Nanobody design against an Arm DNA-binding domain-containing protein

The target is an Arm DNA-binding domain-containing protein from Bacteroidales.

Target sequence: MPTVVVRFETCKKAIGYGTVYYRIYKGHNRRMEFSSHLHLPTSSWDETTKTIRGEHPKACLFRAQMEADLRLLNRIITEDVTGRLTMGDMIAIFKHQRTIIK

Starting nanobody, numbered sequentially along the chain: QVQLQESGGGLVQPGGSLRLSCAASGFTVSTYAMSWVRQAPGEGREWVSVILASDSRTYYVDSVKGRFTIARDNVKNTLYLLMDSLKSDDTAVYYCAKHPSDYELDPKVYWGQGTQVTVSS

In silico complex, binder last:
């Protein structure tokens, strides 16, 4: 069964900032990664828990977005009962069904 | 080398119809998830429709359901978007997008150059 994890990658050109990525693992040594487009200060990222910390309105908004994104990705995976979706299919469905929280 | 070229855009009156084409080279359209994405002036990209690699299921954004149809012609290696009952809100540049497969070494989305659709009375 495919799994989804969150990765945070620091930006070399904007010191003190990074981007949240989603990574899908499927089968042996196959993985595919794509950007959430959530760009936040490194100080807001908790690497131990893989969460966005802080009470600033923007941090709360990004946390809600990441939680909704992970729910959608996990739903796409679990609803594929036959296991026939490719990772490309999963990402395509995600991009189509994603709602940006405002 | 992956290449995507959109065509079929133009100026049409509200209620009109258009068929967009995306001619593909360097890959077989039936083996990849394929999308239509549009961008209106001053707005972000909106994912309009997708056809899946695995079973050819189709998805549409709510604003176009019942009006637009995504299809592919495997003989011509071409993706289509059939647009009926066009509205002014459909005015945008329309892009064809190829999603990666599980077996690619460099998985990324490839984009065409876009074709302009203008719905104006």
């Amino acid at each position: 069964m495919p799994t989804v994890v969150v990765r945070f990658e620091t930006c070399k050109k904007a010191i003190g900032y990074g981007t949240v990525y989603y990574r899908i693992y499927k089968g042996h040594n196959r993985r595919m990664e794509f950007s959430s487009h959530l760009h936040l200060p490194t100080s807001s990222w908790d690497e131990t828990t893989k969460t966005i910390r802080g009470e600033h309105p923007k941090a709360c908004l990004f946390r809600a977005q990441m939680e909704a994104d992970l729910r959608l990705l996990n739903r796409i995976i679990t609803e594929d009962v036959t296991g026939r979706l490719t990772m490309g299919d999963m990402i395509a469905i995600f991009k189509h069904q994603r709602t940006i929280i405002k | 080398q992956v290449q995507l070229q959109e065509s079929g855009g133009g100026l049409v009156q509200p209620g009109g119809s258009l068929r967009l084409s995306c001619a593909a080279s360097g890959f077989t359209v039936s083996t990849y998830a394929m999308s239509w994405v549009r961008q209106a002036p001053g707005e972000g990209r909106e994912w309009v429709s997708v056809i899946l690699a695995s079973d050819s299921r189709t998805y549409y954004v709510d604003s176009v359901k019942g009006r637009f149809t995504i299809a592919r012609d495997n003989v011509k290696n071409t993706l289509y978007l059939l647009m009926d009952s066009l509205k002014s809100d459909d005015t945008a540049v329309y892009y064809c997008a190829k999603h990666p497969s599980d077996y690619e070494l460099d998985p990324k989305v490839y984009w065409g150059q876009g074709t302009q659709v203008t719905v104006s009375s």

Every structure and binding outcome here is a prediction from a modeled interface, not a measurement.

Step 1. V109I lengthens Val109, a residue in the nanobody's CDR3 with no consistent target contact. Predicted affinity is essentially unchanged, and the starting design remains the parent. Ile109 reaches the target's Lys95, but this added packing appears to be worth little.

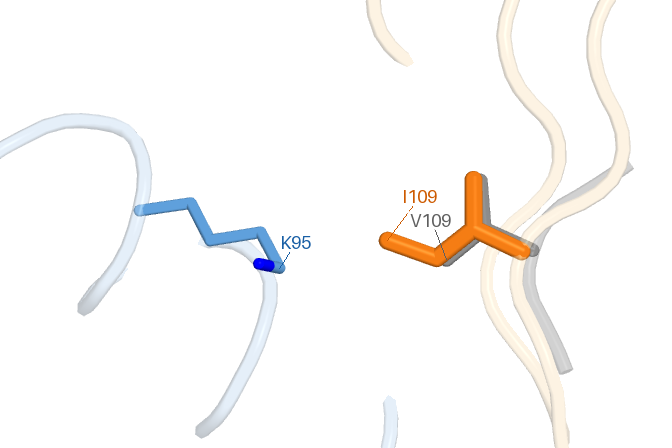
V109I beside target Lys95, with the old side chain in gray, the new one in orange and the target in blue. The close-ups each come from a single predicted structure, whose polar contacts are dashed; only those that persist from model to model count as bonds in the text.

Step 2. H99L replaces His99 in CDR3, which rests against the target's Ala92. The variant is predicted to bind far more weakly and is dropped. No reliable bound structure emerges, so the cause can only be inferred: branched, nonpolar leucine may be a poor substitute for a flat, polar ring here.

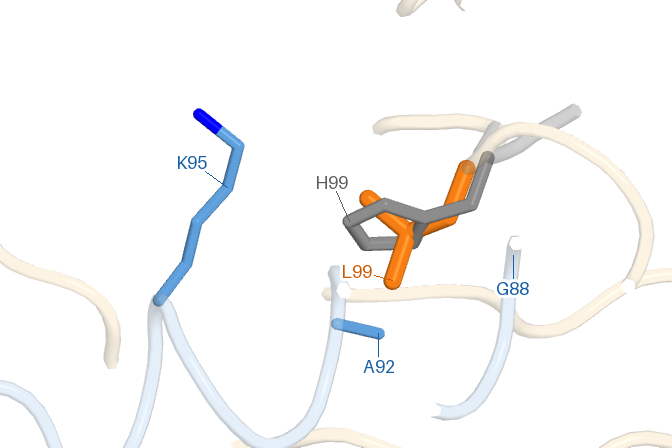
H99L overlaid on the parent's pose, with target Gly88, Ala92 and Lys95.

Step 3. T28P puts proline into CDR1 at Thr28, which has no lasting contact with the target. The predicted effect is neutral, and the parent stays. Pro28 also lies off the interface, and although the nanobody's framework residue Trp47 picks up packing against target His96, no benefit follows.

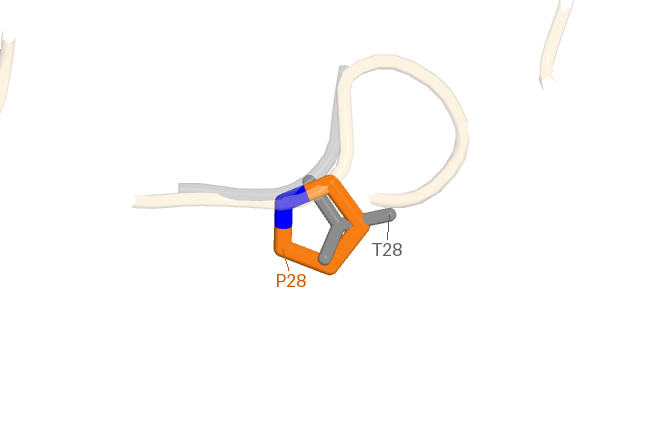
T28P, with no target residue near enough to draw.

Step 4. S54D changes Ser54 in CDR2, which hydrogen-bonds to the target's Asp89 through both backbone and side chain. The result is a large predicted loss, so serine is retained. The variant cannot be placed on the target with confidence. A likely reason is that a hydroxyl able to donate a hydrogen bond gives way to a carboxylate that repels Asp89.

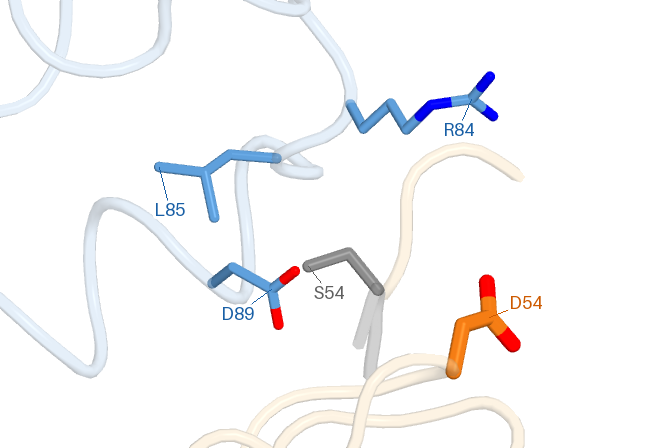
S54D overlaid on the parent's pose, with target Arg84, Leu85 and Asp89.

Step 5. D102Y replaces Asp102 in CDR3, which forms salt bridges with the target's Lys26 and Arg30, lies against Thr86 and Met87, and hydrogen-bonds to the Met87 backbone. Predicted affinity is far lower, and the change is discarded. There is no dependable pose to inspect, but tyrosine lacks the charge for those salt bridges and may be too bulky for the site.

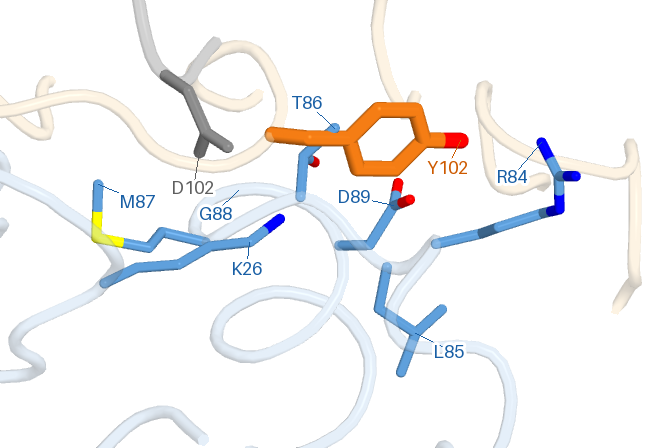
D102Y overlaid on the parent's pose, with target Lys26 and the stretch from Arg84 to Asp89.

Step 6. A53N and P107L come together. Ala53 in CDR2 hydrogen-bonds through its backbone to target Asp89, while Pro107 in CDR3 sits against target Met32. The pair is expected to reduce affinity sharply, and neither change is kept. The bound arrangement is uncertain. Both side chains grow, so crowding is plausible, but this step cannot assign the loss to either one.

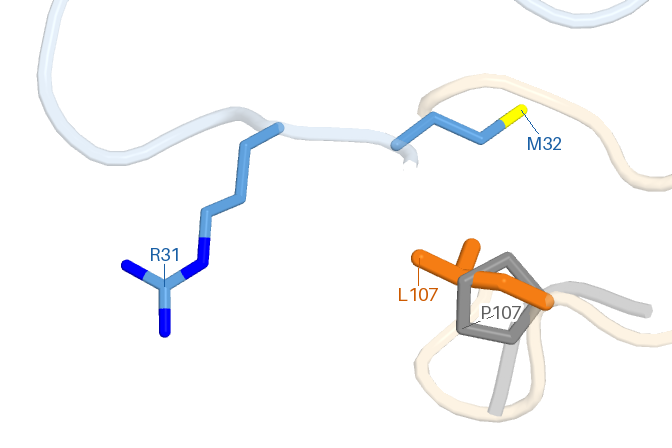
P107L with target Arg31 and Met32.

Step 7. T31N exchanges Thr31, a CDR1 residue without a stable target contact, for asparagine. The variant is predicted to bind about as tightly as the parent, which stays in place. Asn31 finds no partner on the target either, which probably explains why the swap matters so little.

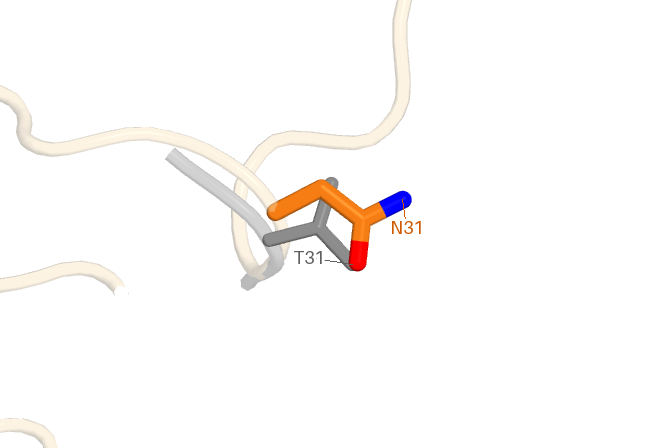
T31N, with no target residue in drawing range.

Step 8. S101F puts an aromatic ring into CDR3 at Ser101, which only grazes the target's Met32. This brings a predicted gain, and the variant becomes the parent. Phe101 lies against target Thr86, and the nanobody's Trp47 gains contact with target His96. That Trp47 contact brings no benefit in step 3, so the new Thr86 packing or a change in how the loop sits without serine is a likelier cause.

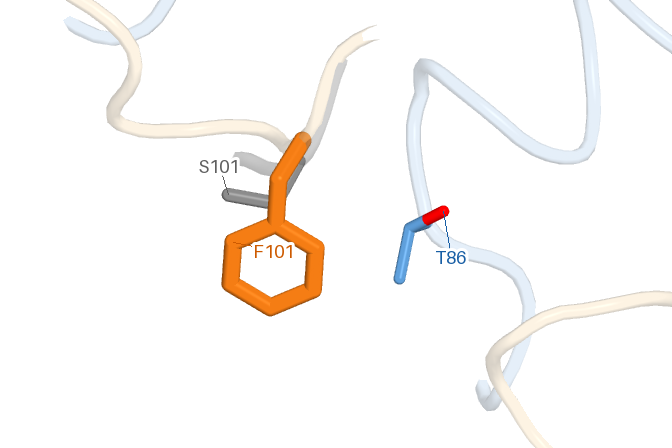
S101F with target Thr86.

Step 9. Y103D replaces Tyr103 in CDR3, which in this parent leans on the target's Arg30 and hydrogen-bonds to it. Predicted affinity holds level, and the parent keeps its tyrosine. Asp103 forms a salt bridge with the same arginine, apparently trading one interaction for another of similar value.

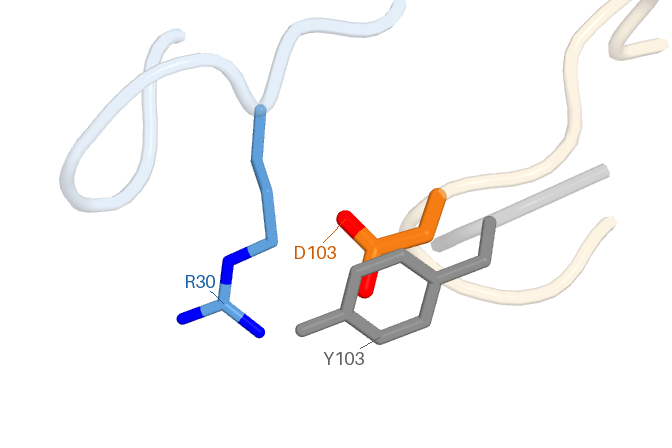
Y103D with target Arg30.

Step 10. L105Y changes Leu105, a CDR3 residue that makes no persistent contact with the target. There is no clear predicted gain or loss, and the change is set aside. Tyr105 does not engage the target either, so its ring and hydroxyl seem to have nothing to add.

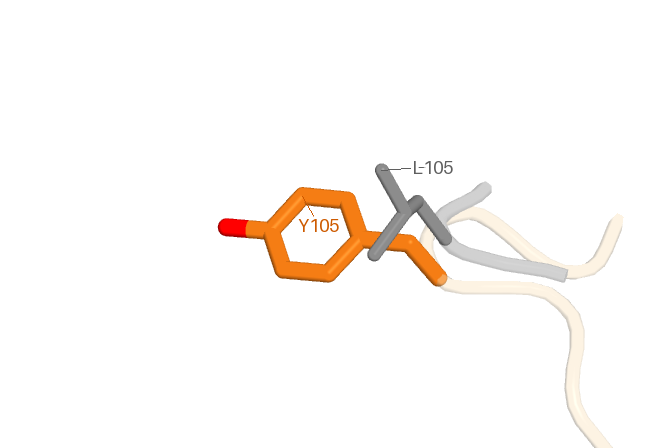
L105Y, with no target residue close enough to show.

Step 11. P100A removes the ring of Pro100 in CDR3, which presses against the target's Met32. The predicted effect is strongly negative, and proline stays. No convincing complex is modeled. Proline restricts the backbone, and this parent's version of the loop may depend on that restraint to hold its binding shape.

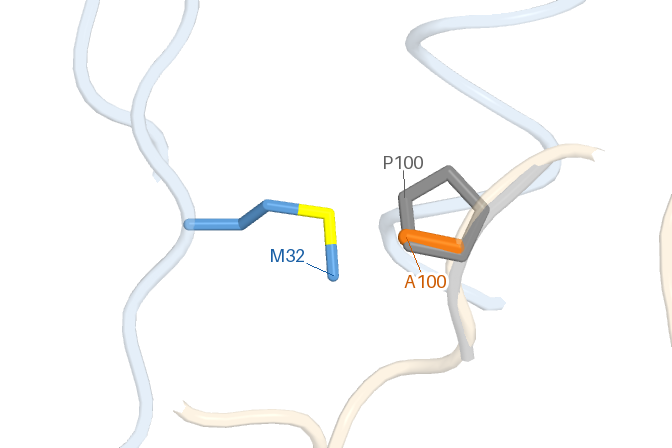
P100A with target Met32.

Step 12. P107A makes the same substitution at Pro107, the other CDR3 proline resting on target Met32. This variant is predicted to bind more tightly and becomes the parent, now carrying S101F and P107A. Ala107 still touches Met32, so the contacts do not explain the gain. A small residue with a freer backbone may let the loop settle better, whereas the leucine of step 6 may be too large.

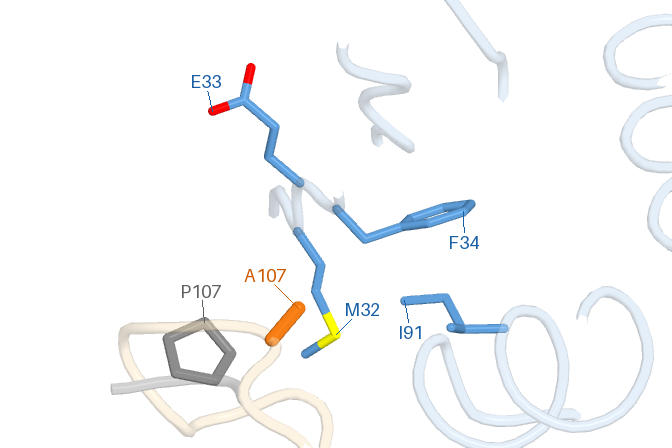
P107A with target Met32, Glu33, Phe34 and Ile91.

Step 13. P100A is applied to the parent carrying Ala107, where Pro100 still meets target Met32. Predicted affinity is about the same, and the change is not carried forward. Ala100 keeps the Met32 contact, and the nanobody's Leu105 gains a backbone-to-backbone hydrogen bond with target Glu33. The parent differs from that of step 11 only at position 107, which suggests that the two positions jointly shape the loop.

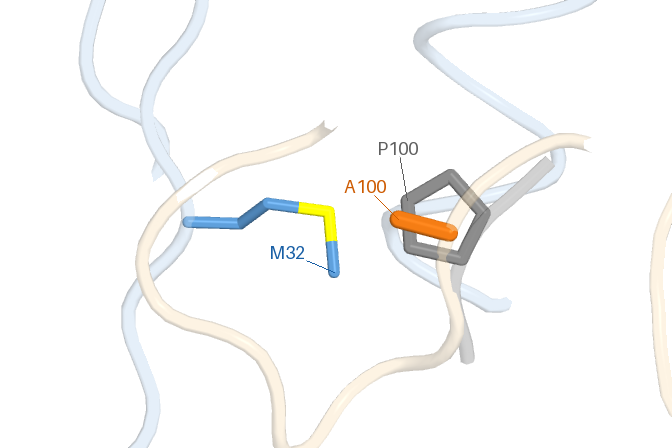
P100A in the Ala107 parent, with target Met32.

Step 14. F101G and Y103D remove two aromatic side chains from CDR3: Phe101, which lies against target Thr86, and Tyr103, which packs and hydrogen-bonds with target Arg30. Together they are expected to enhance affinity, and both pass into the new parent. Gly101 only brushes target Met32, and Asp103 has little contact with Arg30, so direct contacts do not account for the result. Glycine may allow a more favorable loop shape, but it is not tested alone, and the neutral Y103D of step 9 has a different parent. The credit therefore belongs to the pair.

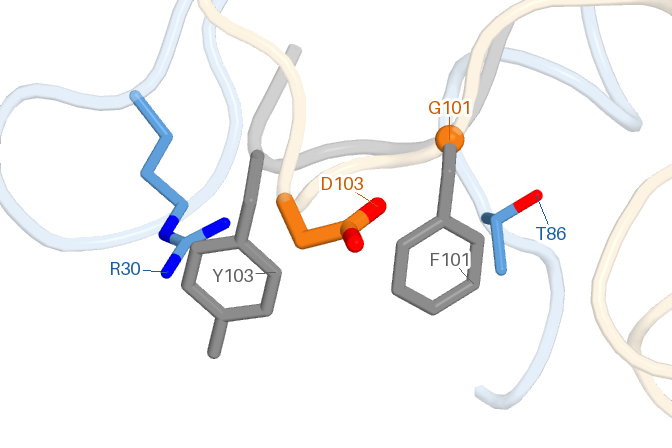
F101G and Y103D with target Arg30 and Thr86.

Step 15. T28P is made in the current parent, whose CDR1 residue Thr28 still has no regular target contact. The predicted effect is negligible, and threonine stays. As in step 3, Pro28 does not engage the target, consistent with a position outside the binding surface.

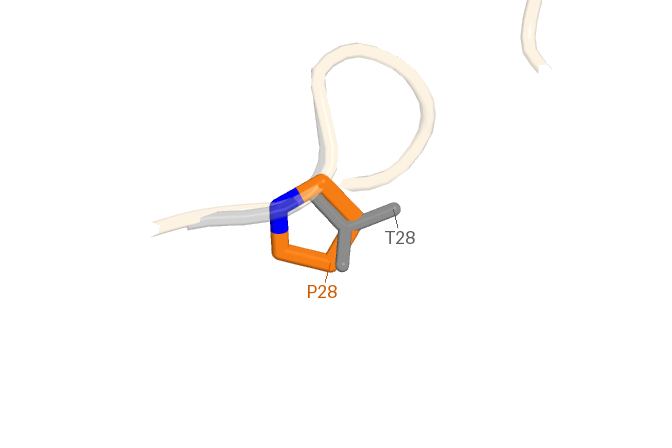
T28P, with no target residue close enough to appear.

Step 16. A53N alone changes Ala53 in CDR2, whose backbone hydrogen-bonds to target Asp89. The variant is predicted to bind more weakly, so the parent stands. Asn53 preserves that bond, leaving the loss unexplained by contacts; a larger polar side chain may fit less comfortably there. This change could contribute to the larger loss in step 6, though the parents differ.

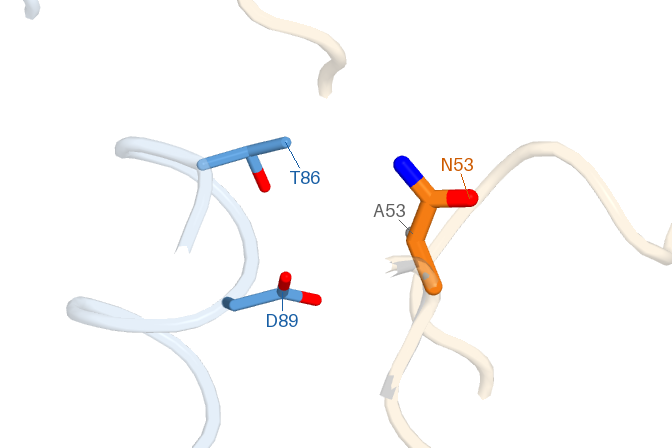
A53N with target Thr86 and Asp89.

The best design overall comes from step 14 and differs from the start by S101G, Y103D and P107A, all in CDR3. It is predicted to bind far more tightly than the starting nanobody, and its interface is modeled with moderate confidence.

Final nanobody: QVQLQESGGGLVQPGGSLRLSCAASGFTVSTYAMSWVRQAPGEGREWVSVILASDSRTYYVDSVKGRFTIARDNVKNTLYLLMDSLKSDDTAVYYCAKHPGDDELDAKVYWGQGTQVTVSS

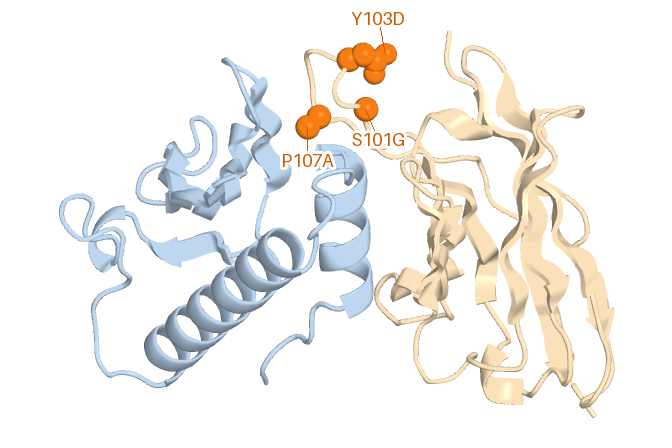
The final complex, with the target in pale blue, the nanobody in pale orange and the changes S101G, Y103D and P107A marked by orange spheres.

For this target, the predictions favor a binder that covers the helix running from Met87 to Gln97 and reaches the neighboring strand residues Lys26, Arg30 and Met32. Polar anchors appear to carry the interface. Nanobody position 102 suits a small acidic side chain: in the final design, Asp102 forms a salt bridge with target Lys26, hydrogen-bonds to the Met87 backbone and uses its own backbone to bond with Arg30. Facing target Asp89, the favored residues are a small Ala53 and a hydrogen-bond donor, Ser54. Against target Ala92, His99 is preferred to leucine.

Around these anchors, the nanobody's Leu52 and Tyr59 cover target Ile93, while its Trp47 and Val50 pack against target His96, which also hydrogen-bonds with nanobody Ser35 and the backbone of Ser49. These positions are never varied, so their preferences are untested. Beside target Met32, the predictions favor compact nonpolar residues, Pro100 and Ala107, in a loop that also carries Gly101 and Asp103 together.

The predictions argue against an acid at nanobody position 54, asparagine at 53, leucine at 99, tyrosine at 102, and alanine at 100 while 107 is proline. The changes tried at 28, 31, 105 and 109 make little difference. Overall, they favor keeping the polar anchors and trimming the surrounding CDR3 side chains, with each change judged in the context of the whole loop.